Mutations in a nanobody designed against a bacterial Hpt domain protein

Target sequence: MNFNEMAETIGLDEQDFREMAELFVSVGVADLDKLREAYANRNCQGVVMSAHSLKGASANLGFNDIYEIARRVEADARAQKLDGAGEAIGELERKLAGISAALGHH

Starting nanobody (numbered sequentially, not by an antibody scheme): EVQLQASGGGFVQPGGSLRLSCAASGATFGALIMGWFRQAPGKEREFVSAIFLGFGETHYYADSVKGRFTISRDNSKNTVYLQMNSLRAEDTATYYCAWLVRLSNGGSKKYWGQGTQVTVSS

The predicted pose of the binder on its target:
């Protein structure tokens, strides 16, 4: 994880970016928890709503890989397709955990 | 340049309510994130609540305040509010607001307001 490169991409210094990444982990975990719950209940609309929120949060800070996963989950759920959502949730969890670990949390 | 003014803190008994305000002045074009954070003595600053703008408006809350605090904004006044209900002793802290703003040159900048003290005690 190269926070300096990510910060430069959105024109923020590294310390400010790290503070925003702390916020992003908190909000991303909240969205992922909702996504996981909606998926467990096979609630396509709940998956749409939570994936949409995670997509928006990731776009604001330039977490493009999370953005693309959330976008695909949202689009599939709008079409009532949840086949890949379980794998996507696992990938999102790993990516959020990776950011948290890079910030010095466990 | 943006300046943030946080206000509305005070002393309140447990179970009481307060409303914090964070008013922005200056060029606020391109606000992306507007958030509240708090820091108790001897503890690290922690996230409380935020509004994310992007693909619509999404409100987030820390688990410790969910259901008790409500974040809102008045775009015409460039102000973000934090309505704090059912306050507890553990909510005692200095509350700070922060905004992330996209600049017209494509960069971003984060601004912090001065803290406002919230004390919840019998």
């Amino acid at each position: 994880m190269n926070f300096n490169e990510m910060a430069e991409t959105i024109g923020l210094d590294e310390q400010d970016f790290r503070e925003m990444a702390e916020l992003f982990v908190s909000v991303g975990v909240a969205d992922l928890d909702k996504l996981r719950e909606a998926y467990a209940n096979r609630n396509c609309q709940g998956v749409v709503m939570s994936a949409h929120s995670l997509k928006g949060a990731s776009a604001n800070l330039g977490f493009n890989d999370i953005y693309e996963i959330a976008r695909r989950v949202e689009a599939d759920a709008r079409a009532q397709k949840l086949d890949g959502a379980g794998e996507a949730i696992g990938e999102l969890e790993r990516k959020l955990a990776g950011i948290s670990a890079a910030l010095g949390h466990h | 340049e943006v300046q943030l003014q946080a206000s509305g803190g005070g002393f309140v008994q447990p179970g009481g309510s307060l409303r914090l305000s964070c008013a922005a002045s200056g060029a606020t074009f391109g606000a992306l994130i507007m958030g509240w954070f708090r820091q108790a003595p001897g503890k690290e600053r922690e996230f409380v609540s935020a509004i994310f703008l992007g693909f619509g408006e999404t409100h987030y809350y820390a688990d410790s305040v969910k259901g008790r605090f409500t974040i809102s904004r008045d775009n015409s006044k460039n102000t973000v509010y934090l309505q704090m209900n059912s306050l507890r002793a553990e909510d005692t802290a200095t509350y700070y607001c922060a905004w992330l703003v996209r600049l017209s040159n494509g960069g971003s900048k984060k601004y912090w307001g001065q803290g406002t003290q919230v004390t919840v005690s019998s």

Nothing was measured in a lab: every structure and outcome is a computational prediction.

1. G54K with R102T ranks far lower than the starting design, which remains the current lead. G54 in CDR2 only grazes target N60, and R102 in CDR3 lies at the edge of target I10 and N60. The variant cannot be placed reliably on the target. Lysine may crowd a spot where glycine needs no room, but the two mutations cannot be judged separately.

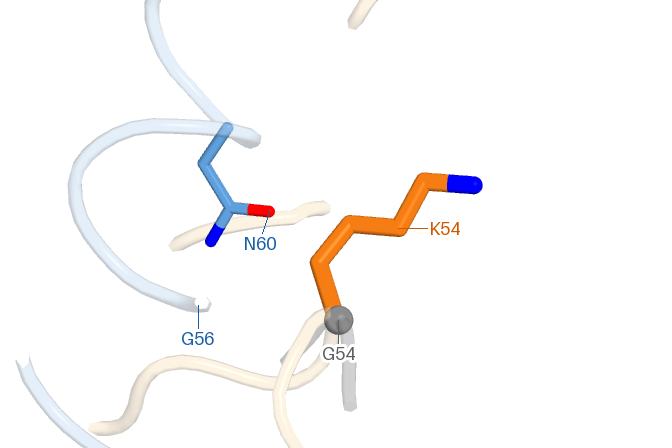
G54K overlaid on the earlier pose near target G56 and N60, with old side chains in gray, new ones in orange and target residues in blue. These views use one predicted model apiece and draw its polar contacts as dashes; the text follows the consensus of the predictions, so the two can differ.

2. G106K and K109L, both in CDR3, are predicted to weaken binding greatly. G106 has no stable contact with the target, and K109 only brushes target L12. The variant's binding mode is uncertain, and such sparse contacts do not explain the loss. An effect on the loop's shape is possible.

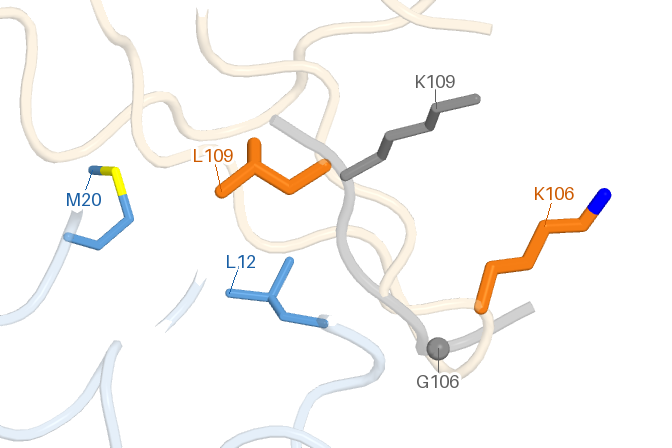
K109L and G106K, with target L12 and M20.

3. L32S with L100F underperforms badly in silico. L32 in CDR1 is marginal to target N60, whereas L100 in CDR3 rests against target L12 and M20, a nonpolar patch well suited to leucine. No dependable complex emerges. The larger, rigid phenylalanine may fit that patch poorly, or serine may deprive CDR1 of nonpolar support.

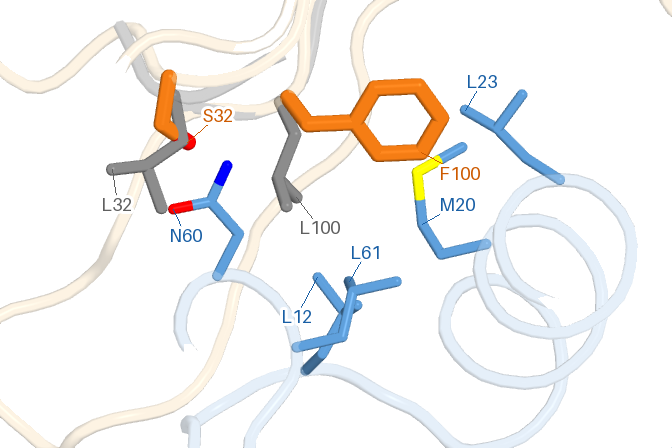
L100F and L32S overlaid on the earlier pose, with target L12, M20, L23, N60 and L61.

4. F55Y with R102Q ranks far below the current lead. F55 in CDR2 lies against target H52, K55, G56, A59 and Y67, and its backbone hydrogen-bonds to H52. Tyrosine adds only a hydroxyl, yet the variant has no trustworthy placement. The site may be particular about side-chain shape, although removing the peripheral R102 charge could also be responsible.

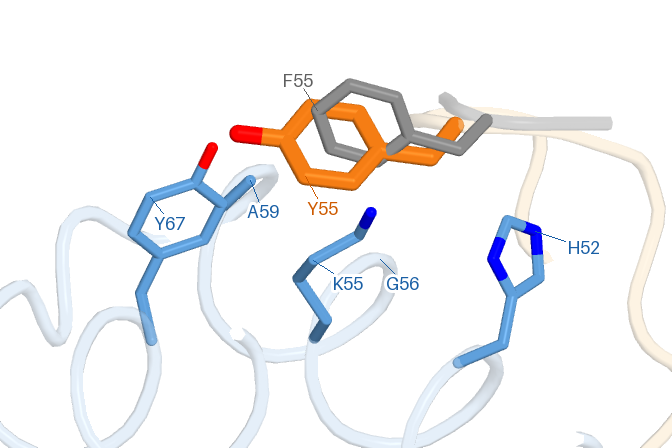
F55Y overlaid on the earlier pose, among target H52, K55, G56, A59 and Y67.

5. The CDR2 pair L53P and T58S is predicted to weaken binding. Binder L53 lightly touches target N60, and T58 does the same with target S53. Proline restricts the backbone and removes its amide hydrogen, while serine drops a methyl group. Either could disturb the loop, but the resulting complex is too uncertain to tell.

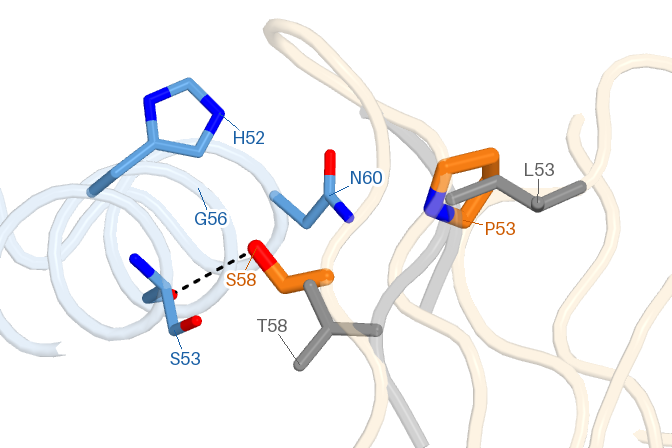
T58S and L53P, with target H52, S53, G56 and N60.

6. A50L with G54L ranks far lower. These small CDR2 residues sit just within reach of target L23 and N60, respectively, and with leucines in their place the model finds no convincing arrangement. Both lysine and leucine at 54 have now accompanied large losses, which suggests a need for glycine's small size or flexibility.

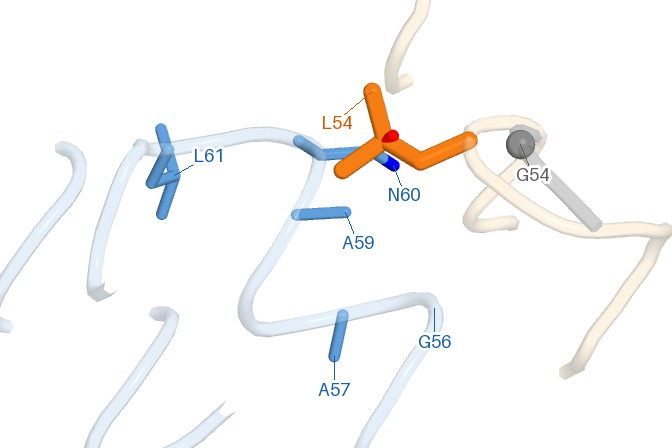
G54L overlaid on the earlier pose, with target G56, A57, A59, N60 and L61.

7. Combining L32F and R102P is predicted to weaken binding sharply. Both original residues skirt target N60, and R102 also approaches target I10. The variant's position on the target is unresolved. A bulky ring in CDR1 or a proline in CDR3 could reshape its loop, though the slight original contacts offer little evidence.

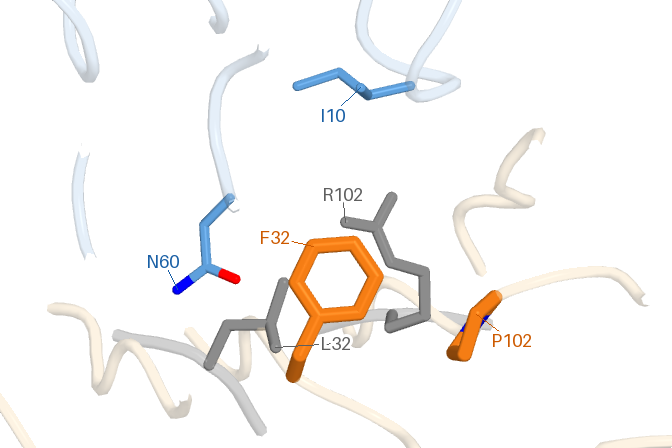
L32F and R102P, with target I10 and N60.

8. L32T with R102I also underperforms by a wide margin in silico. The same positions near target N60 now receive beta-branched side chains, and again no reliable complex forms. Varied replacements of L32 and R102 have all fared poorly, so these residues may support their loops more than their contacts imply.

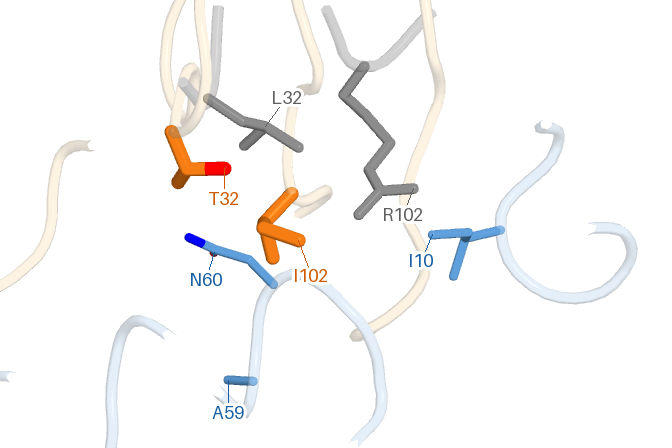
L32T and R102I, with target I10, A59 and N60.

9. G106P with K109Y ranks far below the current lead. G106 makes no lasting contact and K109 merely skims target L12, so the contacts do not account for the variant's uncertain placement. As in trial 2, CDR3 loses a flexible glycine and a lysine together, and either may matter to its conformation.

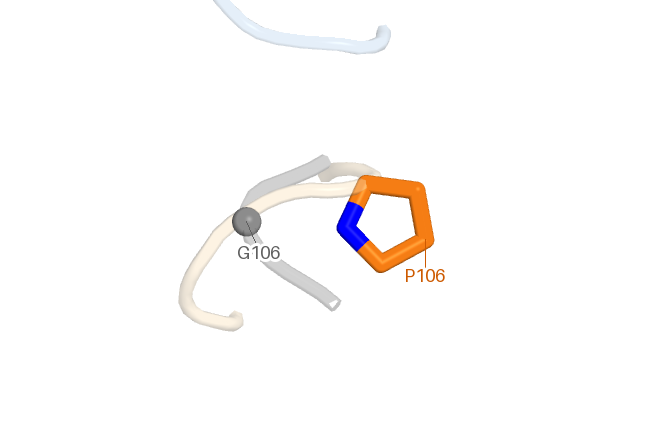
G106P, with no target residue close enough to be drawn.

10. I33T with F52H is predicted to weaken binding substantially. I33 in CDR1 meets target L61, and F52 in CDR2 covers target L23, V27 and A57. Both replacements bring polar groups to this hydrophobic helical surface, and the variant has no credible binding mode. The cost of burying those groups is a plausible cause. The starting design remains the current lead.

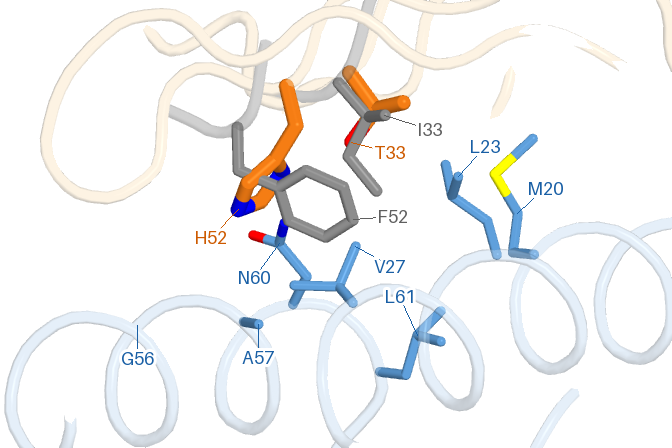
F52H and I33T, with target residues including L23, V27, A57 and L61.

11. G107R with S108L, in CDR3, outperforms the starting design in silico and becomes the current lead. G107 hardly reaches target I10 and G11, whereas R107 lies against G11. L108 gives up serine's side-chain hydrogen bond to the target I10 backbone, keeps the backbone-to-backbone bond, and adds nonpolar contact with target I10 and L12. Elsewhere, framework R45 gains a salt bridge to target E19, while framework F47 loses target S26 and L100 loses target M20. Fuller coverage of the target's loop may explain the gain.

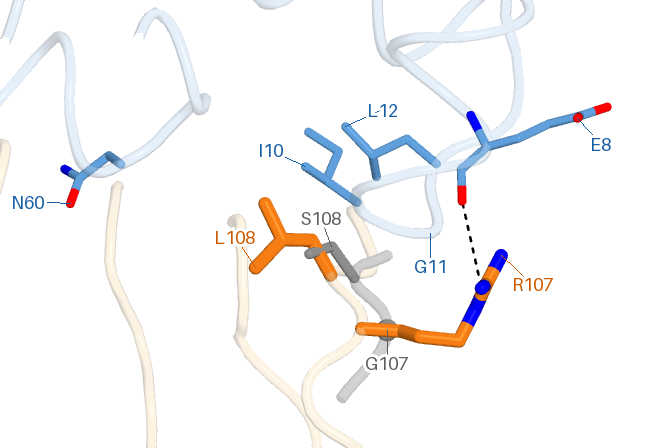
S108L and G107R, with target E8, I10, G11, L12 and N60.

12. G30I with T58H is predicted to strengthen binding greatly, and both mutations are carried forward. Position 30 in CDR1 makes no stable target contact before or after. In the current lead, T58 hydrogen-bonds to target S53; H58 keeps that bond and lays its ring against target H52 and S53. L100 regains target M20, and the backbone bond of L108 shifts from target I10 to G11. Histidine's mix of flat surface and polar atoms is the likelier source of the gain, but an indirect contribution from I30 cannot be excluded.

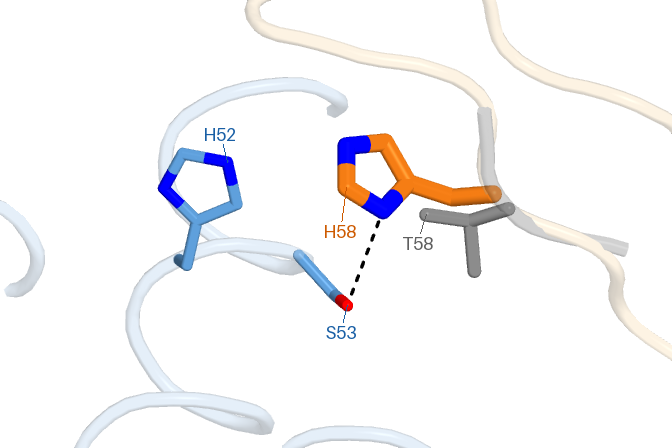
T58H beside target H52 and S53.

13. L32N with L100F ranks far lower than the new current lead. By now the backbone of L32 hydrogen-bonds to target N60, and L100 contacts target L12 and M20. The variant cannot be positioned with confidence. This echoes trial 3, but L100F again comes with a polar residue at 32, so the blame remains unassigned.

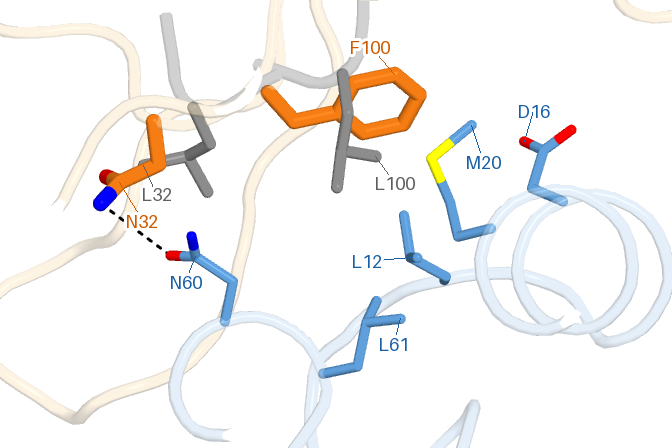
L100F and L32N, with target L12, D16, M20, N60 and L61.

14. H58Y with K110M underperforms heavily in silico. Y58 still contacts target H52 and S53 but loses the hydrogen bond to S53, which bonds to framework Y60 instead. In CDR3, K110 contacts target D16 and M20 and forms salt bridges with D16 and E19. M110 touches all of these residues but is uncharged. Binder I33 also loses a contact with target M20. Lost polar interactions at either site may contribute.

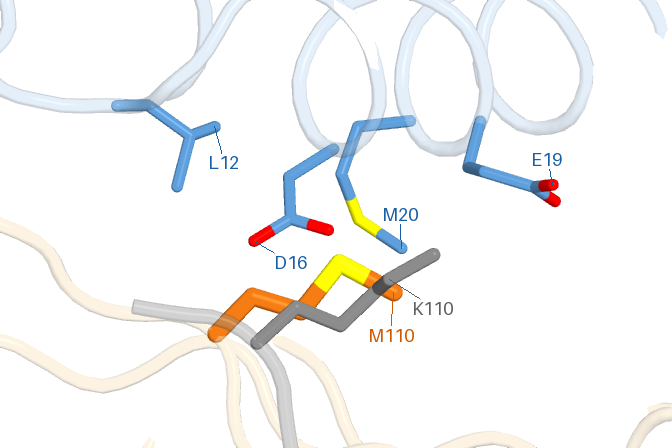
K110M, with target L12, D16, E19 and M20.

15. F55I with K109Q is predicted to weaken binding markedly. In the current lead, F55 rests against target K55 and Y67 and keeps its backbone bond to target H52, while K109 is peripheral to target L12. The variant yields no dependable structure of the complex. Taken with F55Y, this suggests that the site prefers an unsubstituted aromatic ring, although every change to K109 has also accompanied a large loss.

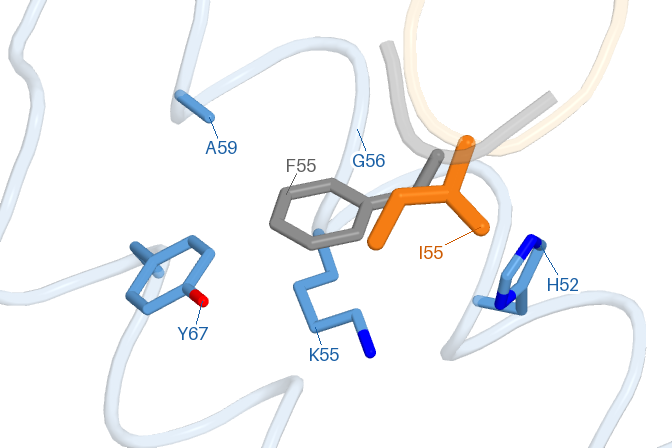
F55I among target H52, K55, G56, A59 and Y67.

16. I33L with K110Y ranks far lower. Binder residue 33 trades contact with target M20 for L23. Y110 lies against target D16, E19 and M20 without lysine's salt bridges. Binder L53 also loses a backbone hydrogen bond to target N60, and R107 loses contact with target G11. These scattered losses suggest that one or both side chains alter how the nanobody sits.

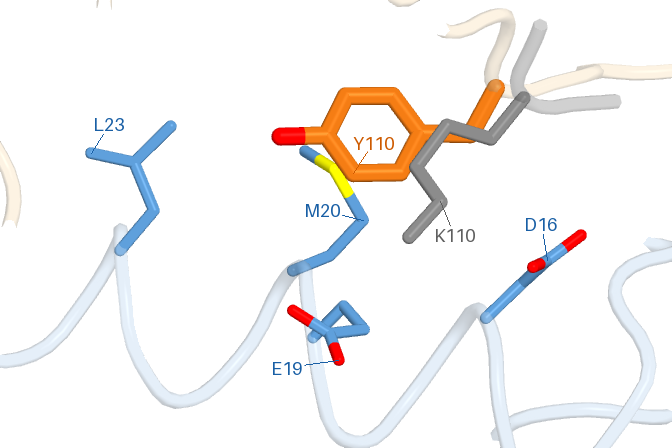
K110Y, with target D16, E19, M20 and L23.

17. L108S with K110L is predicted to strengthen binding, and the variant becomes the current lead. Restoring serine at 108 gives up nonpolar contact with target I10 but recovers the hydrogen bond to its backbone, while keeping the G11 backbone bond and the L12 contact. L110 contacts target D16, E19 and M20, and its backbone hydrogen-bonds to D16. F55 gains target A59, and I33 loses target M20. The lysine salt bridges are therefore dispensable here, and their loss alone is unlikely to explain trials 14 and 16. Leucine may fit better than methionine or tyrosine, but each came with a different partner mutation.

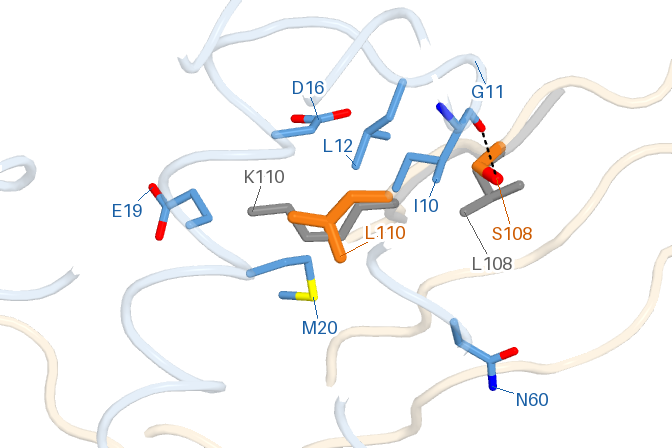
K110L and L108S, with target residues including I10, G11, L12, D16, E19 and M20.

18. H58N with S108H ranks lower than the current lead. N58 retains the hydrogen bond to target S53 but loses contact with target H52. H108 contacts target I10 and L12 and still bonds to the I10 backbone, but its backbone-to-backbone bond moves from G11 to I10. Binder I33, F55 and L110 lose target L61, A59 and E19, respectively. Less coverage by residue 58 or the shift in CDR3 could explain the decline.

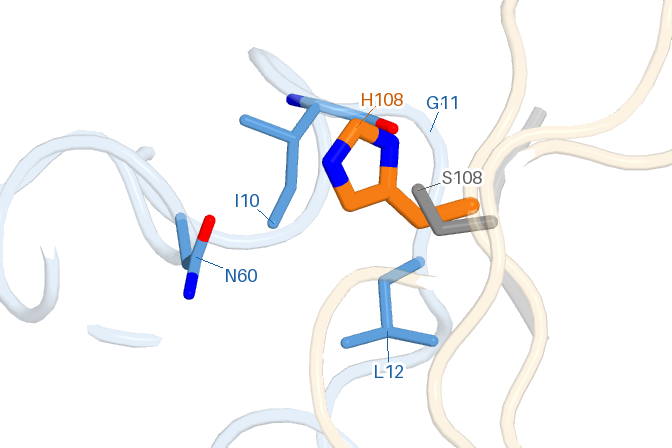
S108H, with target I10, G11, L12 and N60.

The best design comes from trial 17 and carries G30I, T58H, G107R and K110L. It ranks far higher than the start, and its interface is predicted with confidence.

Final nanobody: EVQLQASGGGFVQPGGSLRLSCAASGATFIALIMGWFRQAPGKEREFVSAIFLGFGEHHYYADSVKGRFTISRDNSKNTVYLQMNSLRAEDTATYYCAWLVRLSNGRSKLYWGQGTQVTVSS

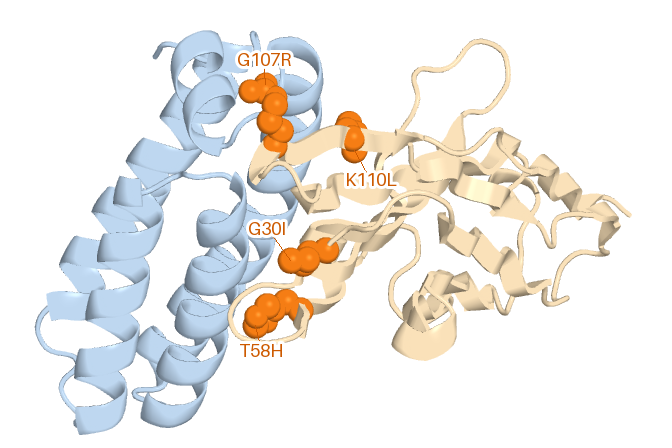
The final complex, with the target in pale blue, the binder in pale orange and side chains that differ from the start as orange spheres.

The predictions favor nonpolar side chains over the target's hydrophobic surface: binder F47, A50 and F52 at L23, F52 also at V27 and A57, I33 at L61, and L100 at L12 and M20. Binder F55 suits the site bounded by target K55, A59 and Y67. At binder position 58 they favor histidine, the only residue tried that both contacts target H52 and hydrogen-bonds to S53.

Around the target's I10–L12 loop, they favor hydrogen bonds to the backbone, supplied by binder S108 and R107. Target E8 and E19 form salt bridges with binder R107 and R45, and target D31 hydrogen-bonds to binder Y60. Binder position 110 accommodates leucine against target D16, E19 and M20 without needing a charge.

The predictions argue against polar replacements at binder positions 33 and 52, larger residues at 50, 54 and 100, and replacing F55. They also favor leaving L32, L53, R102, G106 and K109 alone, despite their sparse contacts. Because all mutations were made in pairs, these preferences for individual positions remain inferences.